# Shaping a minibinder against a PRELI/MSF1 domain protein

The target, a PRELI/MSF1 domain-containing protein from Agaricomycetes: MHFFSQAFQYDHPWTHVVIGMWHKYPNSKCTHVVSIDTIDRSVDPETGIIRTERVLGCKQKAPMWIVKLFGGSEDAFVREISFVDPATQNVTITSVNLSLSQFATCYEQIRYSPISPTQTLFSQTAEVQARMALWRSAADSLEKWLVQRFEQNAQLGKSGFTDVLRNLWEERHRASP

The starting minibinder, 63 residues long: MLGWLRFKERAQDGSLELDDEFFEFSLEFVERKRTGGRADAERYYEERARYFQERYPDVEFEV

Predicted starting complex, target first:
């Protein structure tokens, strides 16, 4: 089993970060994300909580040894479920891989929560666990490659989202004539 | 009994305006519940559900 975690502070109010979250893609840093399909979205009539279920499509090359050992293609799909709670100002996002799921599970959790009126905390964890227990070296190699790719994509996402939030802020707070 | 306002899957999320309006709806719902109580919030929810169905006729909403 391999782990990744990070925490980061965005210098924007929580409400701005939530809007930016839905405007995140496309961006020039995250070119590997090629499709987003909203499967379900609802507003809870008791709490006002927004639940969103999406499938993200990614296109990213894999090394030949991955293709030969585990099969598959450049296409990868991820299932994402998020909750936006307007009363507590919390966002939770849980993601799991749909591609290669017979070989490994990649489980991700993201949280956005306010630190102050102008700052939002982002926290992210991921677990990668190979499902093939009989050959430890192959399982370990797959886990290492998957977690490394996840970390690389996470840094691209952090950089891209920083840009999206800044551009949206400037657009929405442009000096009036 | 008030149902959940939701829509069925789409092949591709094509409308950022819908996403923004859902968030604005969620925020206003909570504010109305706080200031005007459950009955006011439920009335607002039903009004916005009709609004979404009229504004986005190609989206299948369940109410």
């Amino acid at each position: 089993m391999h782990f990744f975690s990070q925490a980061f502070q965005y210098d924007h109010p929580w409400t701005h970060v939530v809007i930016g979250m839905w405007h995140k893609y496309p961006n020039s840093k995250c070119t590997h994300v090629v499709s987003i399909d909203t499967i379900d979205r609802s507003v809870d009539p008791e709490t006002g909580i927004i639940r969103t279920e999406r499938v993200l499509g990614c296109k990213q090359k894999a090394p030949m040894w991955i293709v030969k050992l585990f099969g598959g293609s450049e296409d990868a799909f991820v299932r994402e479920i998020s909750f936006v709670d307007p009363a507590t100002q919390n966002v939770t996002i849980t993601s799991v891989n749909l591609s290669l799921s017979q070989f490994a599970t990649c489980y991700e959790q993201i949280r956005y929560s306010p630190i102050s009126p102008t700052q939002t905390l982002f926290s992210q964890t991921a677990e990668v666990q190979a499902r093939m227990a009989l050959w430890r070296s192959a399982a370990d190699s797959l886990e290492k490659w998957l977690v490394q790719r996840f970390e690389q994509n996470a840094q691209l996402g952090k950089s891209g989202f920083t840009d999206v939030l800044r551009n949206l802020w400037e657009e929405r707070h442009r000096a009036s004539p | 009994m008030l149902g959940w306002l939701r829509f069925k899957e789409r092949a591709q999320d094509g409308s950022l305006e819908l996403d923004d309006e859902f968030f604005e709806f969620s925020l206003e719902f909570v504010e109305r519940k706080r200031t005007g109580g459950r009955a006011d919030a439920e009335r607002y929810y039903e009004e916005r559900a009709r609004y979404f169905q009229e504004r986005y006729p190609d989206v299948e909403f369940e109410v």

The site on the target includes helical residues from Trp14 to His23, two strands and their connecting loop from Ile36 to Ile50, a patch around Val84 and Pro86, and the helical residues Leu168 and Arg172. The binder meets it with an N-terminal loop and two helices.

All structures and binding outcomes here are computed, and none is measured. Each design mutates the current lead, initially the starting binder, and its mutations carry forward only if it takes over that role.

## The binder's loop and helices along the target's strands

Design 1. Is binding diminished by mutating leucine 5 to alanine and leucine 16 to phenylalanine?

Prediction: Yes, diminished. In the current lead, loop residue Leu5 forms a backbone hydrogen bond with target Val43, and Leu16 in helix 1 rests against target His23. The variant has no reliable bound structure, and neither mutation can be blamed alone.

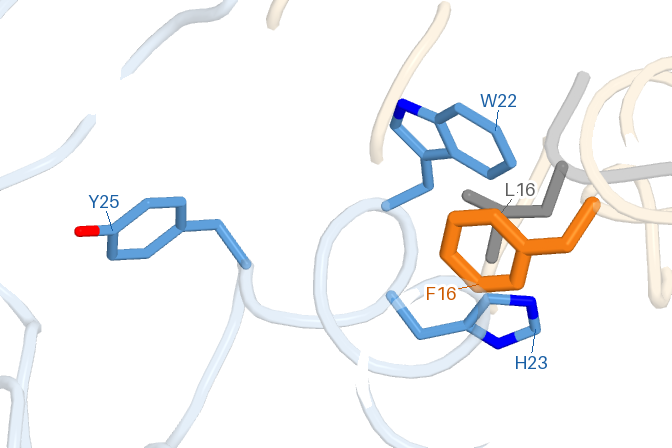
Leucine 16 to phenylalanine, with the old side chain gray, the new one orange, and target Trp22, His23 and Tyr25 blue. Only one of the repeated predictions is pictured each time, with dashes for its possible hydrogen bonds; the text follows the consensus of the predictions, so the two can differ.

Design 2. Is glutamine 12 to asparagine with tyrosine 45 to glutamate affinity-enhancing, affinity-reducing or affinity-neutral?

Prediction: Affinity-reducing. Loop residue Gln12 only grazes target Ile36, whereas Tyr45 in helix 2 covers target Val43 and Pro45 and hydrogen-bonds to the Val43 backbone. A charged glutamate plausibly suits that nonpolar patch poorly, though the mutations come together and the variant's placement is uncertain.

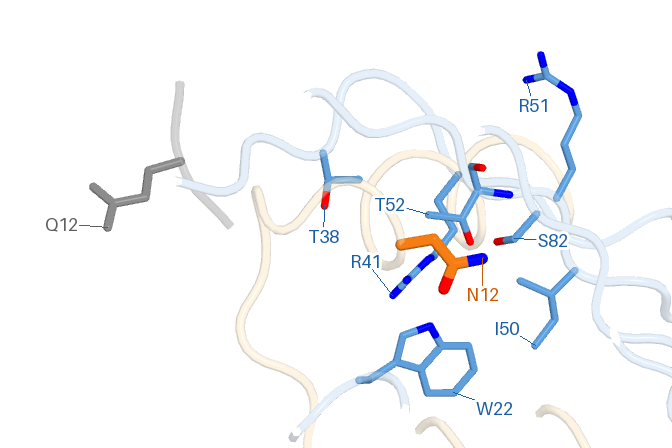
Glutamine 12 to asparagine, overlaid on the earlier pose, with target Trp22, Thr38 and Arg41.

Design 3. What would you expect serine 26 to leucine and lysine 33 to asparagine to do to binding?

Prediction: Probably weaken it greatly. In helix 1, Ser26 hydrogen-bonds to the backbone of target Gly48 and touches Ile50, while Lys33 bonds to the backbone of target Glu46. Leucine's side chain cannot hydrogen-bond and asparagine may not reach, but no dependable complex emerges to check either idea.

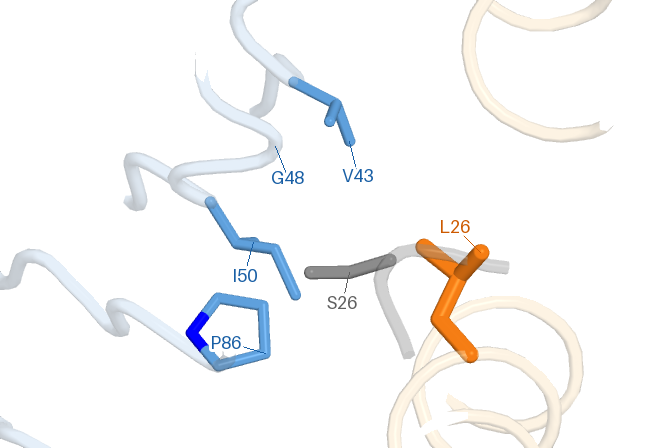
Serine 26 to leucine, with target Val43, Gly48, Ile50 and Pro86.

Design 4. Does phenylalanine 22 to tyrosine leave binding intact?

Prediction: Yes, essentially untouched. From helix 1, either ring lies against target Arg41 and Val43, and the added hydroxyl finds no new partner. The current lead keeps Phe22.

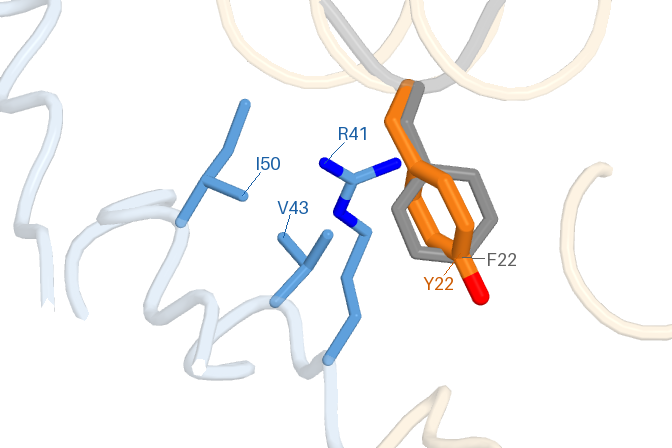
Phenylalanine 22 to tyrosine, with target Arg41, Val43 and Ile50.

Design 5. Is binding diminished by alanine 11 to methionine with glutamine 12 to leucine?

Prediction: Yes, sharply. The original loop residues merely brush target Asp37 and Ile36, respectively, and the variant cannot be placed with confidence. Such faint contacts do not explain the loss.

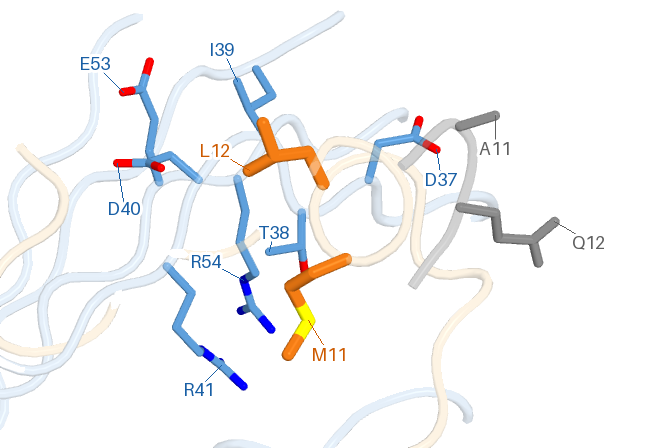
Alanine 11 to methionine and glutamine 12 to leucine, overlaid on the earlier pose, with target Asp37 through Arg41.

Design 6. How would you categorise the effect of lysine 8 to tyrosine on affinity?

Prediction: Strongly affinity-reducing. Lys8, in the binder's loop, makes only glancing contact with target Thr38 and Ile39. The variant has no trustworthy bound arrangement, leaving the cause unclear.

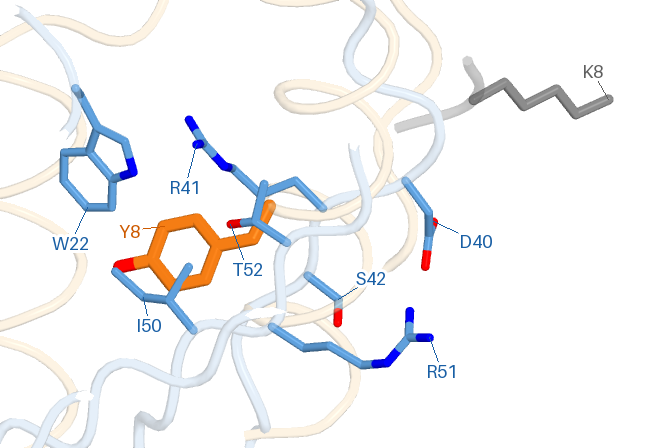
Lysine 8 to tyrosine, overlaid on the earlier pose, with target Asp40, Arg41 and Ser42.

## The hydrophobic pocket and the strand edge

Design 7. What, if anything, should phenylalanine 23 to leucine do to binding strength?

Prediction: Probably strengthen it greatly. Phe23 in helix 1 occupies a pocket formed by target Trp14, Thr15, Val18, Ile19, Trp22 and Val84. Leucine keeps all but Trp22 and Val84, while binder Leu16 gains target Leu168 and binder Ser26 gains target Pro86. The smaller hydrophobic side chain may let the whole helix settle better. This design becomes the current lead.

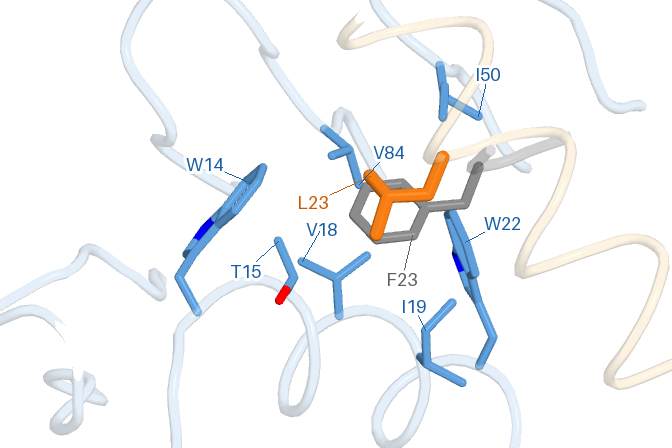
Phenylalanine 23 to leucine, with target Trp14, Val18, Ile19, Trp22 and Val84.

Design 8. Does glutamate 9 to leucine leave binding intact?

Prediction: Yes, about as before. Both loop residues lean on target Thr38, suggesting that this contact needs no charge. The binder keeps Glu9.

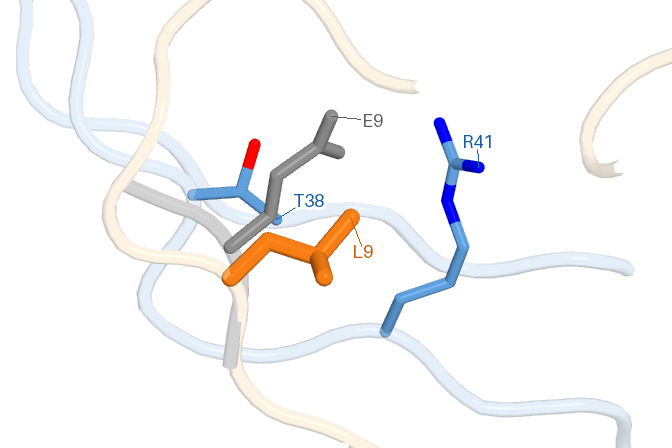
Glutamate 9 to leucine, with target Thr38 and Arg41.

Design 9. Is binding diminished by leucine 2 to alanine with leucine 5 to phenylalanine?

Prediction: No, it stays about level. Loop position 2 loses a faint contact with target Pro45. Phe5 makes a backbone hydrogen bond to target Val43, which Leu5 only skims in the current lead, but such a bond needs no particular side chain. Neither mutation is kept.

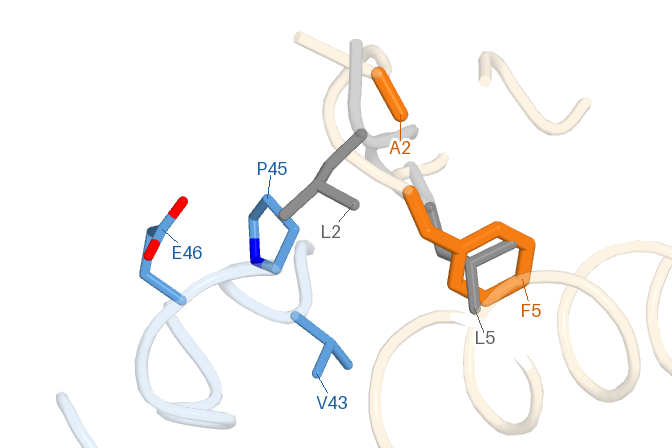
Leucine 2 to alanine and leucine 5 to phenylalanine, with target Val43, Pro45 and Glu46.

Design 10. Is leucine 23 to valine affinity-enhancing, affinity-reducing or affinity-neutral?

Prediction: Affinity-reducing, by a wide margin. Binder Leu23 nestles against target Trp14, Thr15, Val18 and Ile19, whereas valine yields no convincing complex. Shorter and branched near the backbone, it probably underfills the pocket and suits the helix less well.

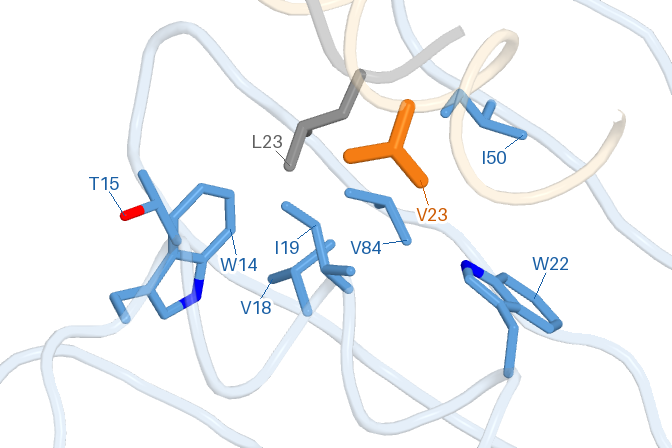
Leucine 23 to valine, with target Trp14, Thr15, Val18 and Ile19.

## Around the target's Glu46

Design 11. What would you expect from arginine 38 to glutamate?

Prediction: Probably no change in binding. Arg38 in helix 2 forms a salt bridge with target Glu46, and glutamate makes no lasting contact. The bridge seems dispensable, perhaps because water competes for both charges. The current lead stands.

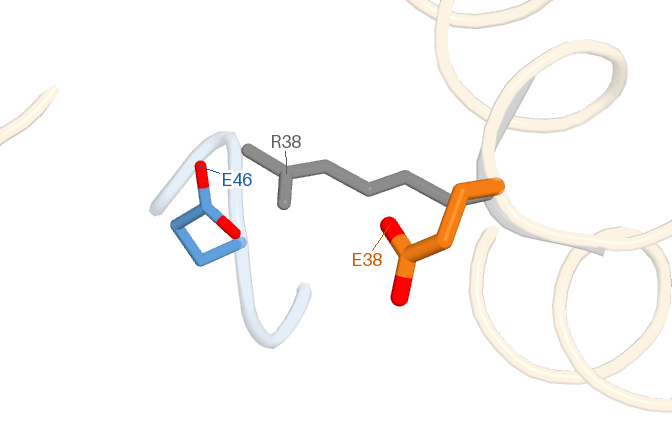
Arginine 38 to glutamate, with target Glu46.

Design 12. Do leucine 5 to glycine and lysine 33 to alanine leave binding intact?

Prediction: No, they impair it severely. Binder Leu5 lightly touches target Arg41 through Val43, and binder Lys33 bonds to the backbone of target Glu46. Glycine may loosen the loop, and alanine cannot make lysine's bond. The variant's placement is unresolved, and either mutation could be responsible.

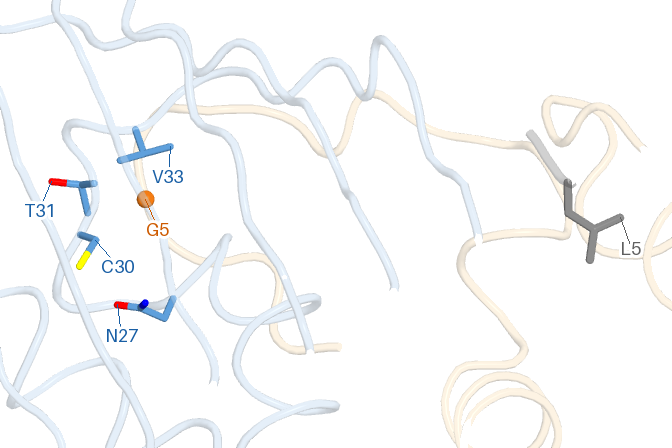
Leucine 5 to glycine, overlaid on the earlier pose, with target Asn27, Cys30, Thr31 and Val33.

## The target's Arg41 and the neighbouring helix

Design 13. Is binding diminished by phenylalanine 7 to leucine with leucine 23 to tyrosine?

Prediction: Yes, greatly. Loop residue Phe7 lies against target Arg41 and pairs with its backbone, while binder Leu23 fills the pocket. A bulky, polar tyrosine may fit that pocket badly, but no reliable structure results and the loss of Phe7 may also matter.

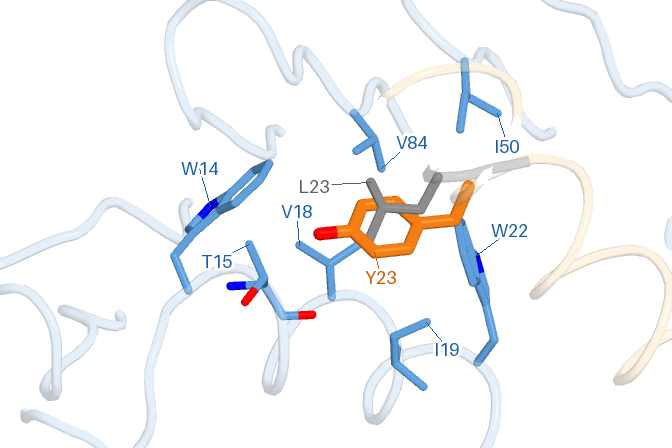
Leucine 23 to tyrosine, with target Trp14, Val18, Ile19 and Trp22.

Design 14. How would you categorise the effect on affinity of phenylalanine 7 to tyrosine with glycine 14 to proline?

Prediction: Affinity-enhancing. Tyr7 preserves the packing and backbone bond with target Arg41 and adds a further hydrogen bond to it. Pro14 sits against target His23, which glycine hardly reaches, and may stiffen the loop. Binder Lys8 also settles onto target Ile39. The credit cannot be divided, and both mutations join Leu23 in the current lead.

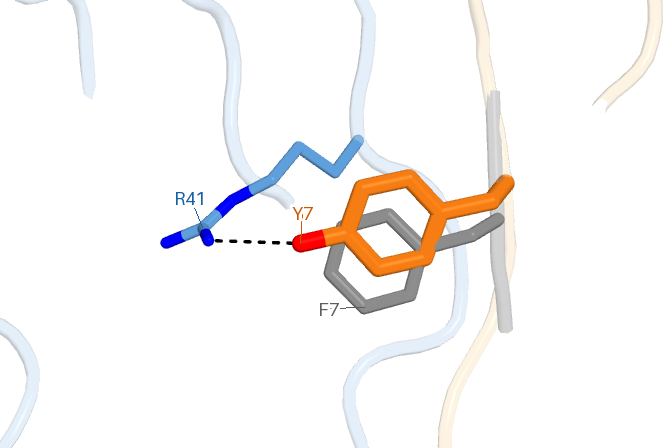
Phenylalanine 7 to tyrosine, with target Arg41.

Design 15. What should lysine 8 to arginine do to binding strength?

Prediction: Probably nothing. Arginine retains the loop's contact with target Ile39 and adds a salt bridge to target Asp40, whose benefit may be offset by the cost of shedding water. The binder keeps Lys8.

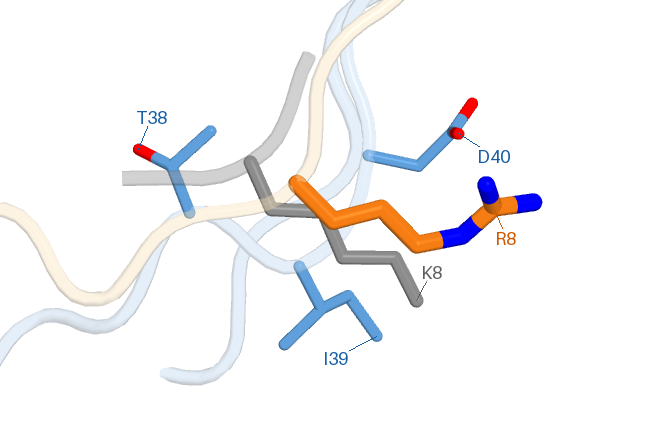
Lysine 8 to arginine, with target Thr38, Ile39 and Asp40.

Design 16. Do leucine 16 to isoleucine and leucine 23 to phenylalanine leave binding intact?

Prediction: No, they impair it. Binder position 16 keeps target His23 but trades Leu168 for Ile19. Phe23 adds target Val84 to leucine's contacts, which by now include Trp22, while binder Ser26 loses target Pro86. This echoes design 7, suggesting that the ring displaces the helix, although isoleucine may contribute.

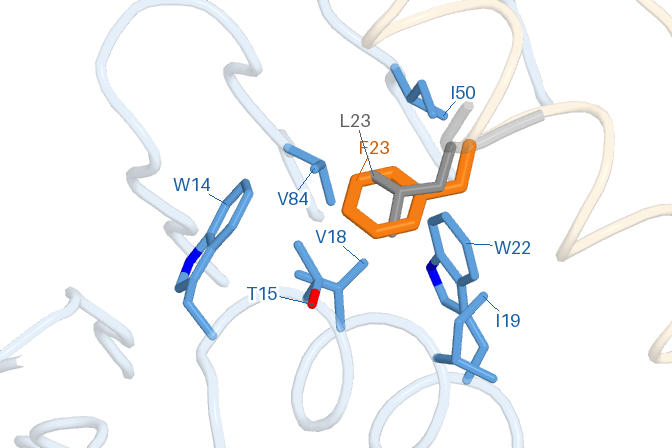
Leucine 23 to phenylalanine, with target Trp14, Ile19, Trp22 and Val84.

## Polar side chains on the binder's helices

Design 17. Is binding diminished by aspartate 20 to valine?

Prediction: No, it is much the same. This helix 1 position exchanges a salt bridge with target Arg172 for nonpolar contact with target Ile19, and binder Asp19 gains packing against target His23. The changes may balance, and the mutation is not kept.

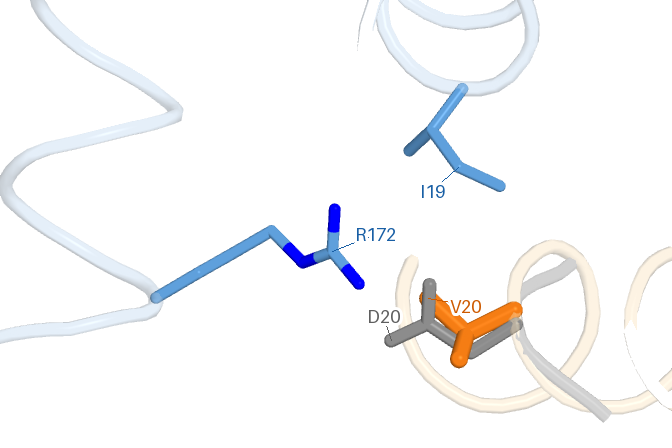
Aspartate 20 to valine, with target Ile19 and Arg172.

Design 18. Is aspartate 19 to leucine affinity-enhancing, affinity-reducing or affinity-neutral?

Prediction: Affinity-neutral. In helix 1, leucine still touches target Trp22 but gives up the hydrogen bond to His23 and salt bridge to Arg41, so these seem to add little overall. Binder Phe22 gains target Ile50, while binder Trp4 loses target Ser42. The current lead is unchanged.

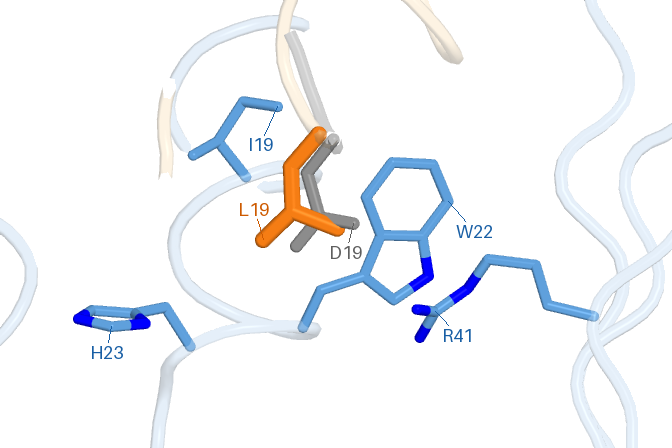
Aspartate 19 to leucine, with target Ile19, Trp22, His23 and Arg41.

Design 19. What would you expect tyrosine 45 to valine to do to binding?

Prediction: Probably weaken it greatly. Valine seems too short to reach from helix 2, losing the packing against target Val43 and Pro45 and the hydrogen bond to the Val43 backbone. Binder Trp4 also leaves target Ser42 and Asp44, and a new contact between binder Phe22 and target Ile50 does not compensate.

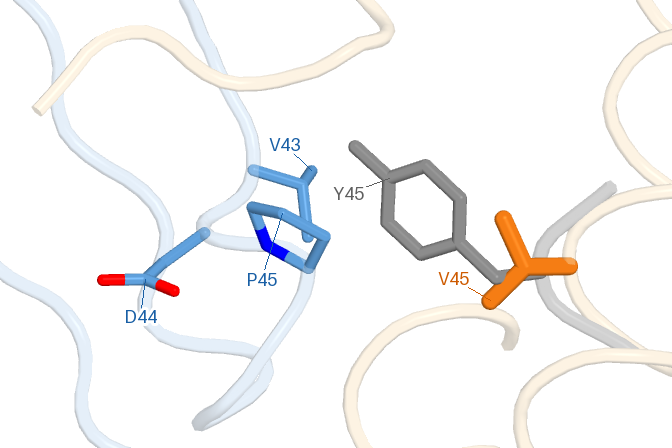
Tyrosine 45 to valine, with target Val43, Asp44 and Pro45.

## The whole interface

The best overall is design 14, predicted to bind far better than the start. It carries phenylalanine 7 to tyrosine, glycine 14 to proline and phenylalanine 23 to leucine.

Its sequence: MLGWLRYKERAQDPSLELDDEFLEFSLEFVERKRTGGRADAERYYEERARYFQERYPDVEFEV

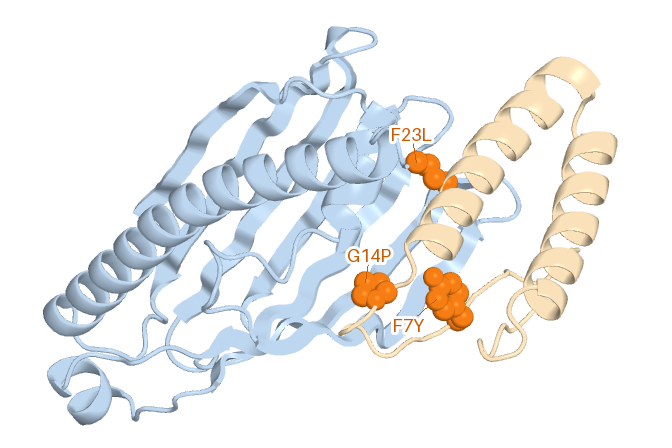
The final complex, with the target pale blue, the binder pale orange and side chains that differ from the start as orange spheres.

The predictions favor a medium-sized hydrophobic residue at binder position 23, where leucine outperforms both phenylalanine and valine. They favor tyrosine at position 45, covering target Val43 and Pro45 while bonding to the backbone. They also favor a loop paired with the target's strand, carrying Tyr7 and Pro14 together against target Arg41 and His23.

Individual salt bridges from binder positions 8, 19, 20 and 38 make little predicted difference. The results argue against shrinking Leu23 or Tyr45, placing tyrosine at position 8, or putting large hydrophobic residues at both 11 and 12. Binder Ser26 and Lys33, which hydrogen-bond to the target's backbone, also look worth preserving, although that evidence comes only from paired mutations.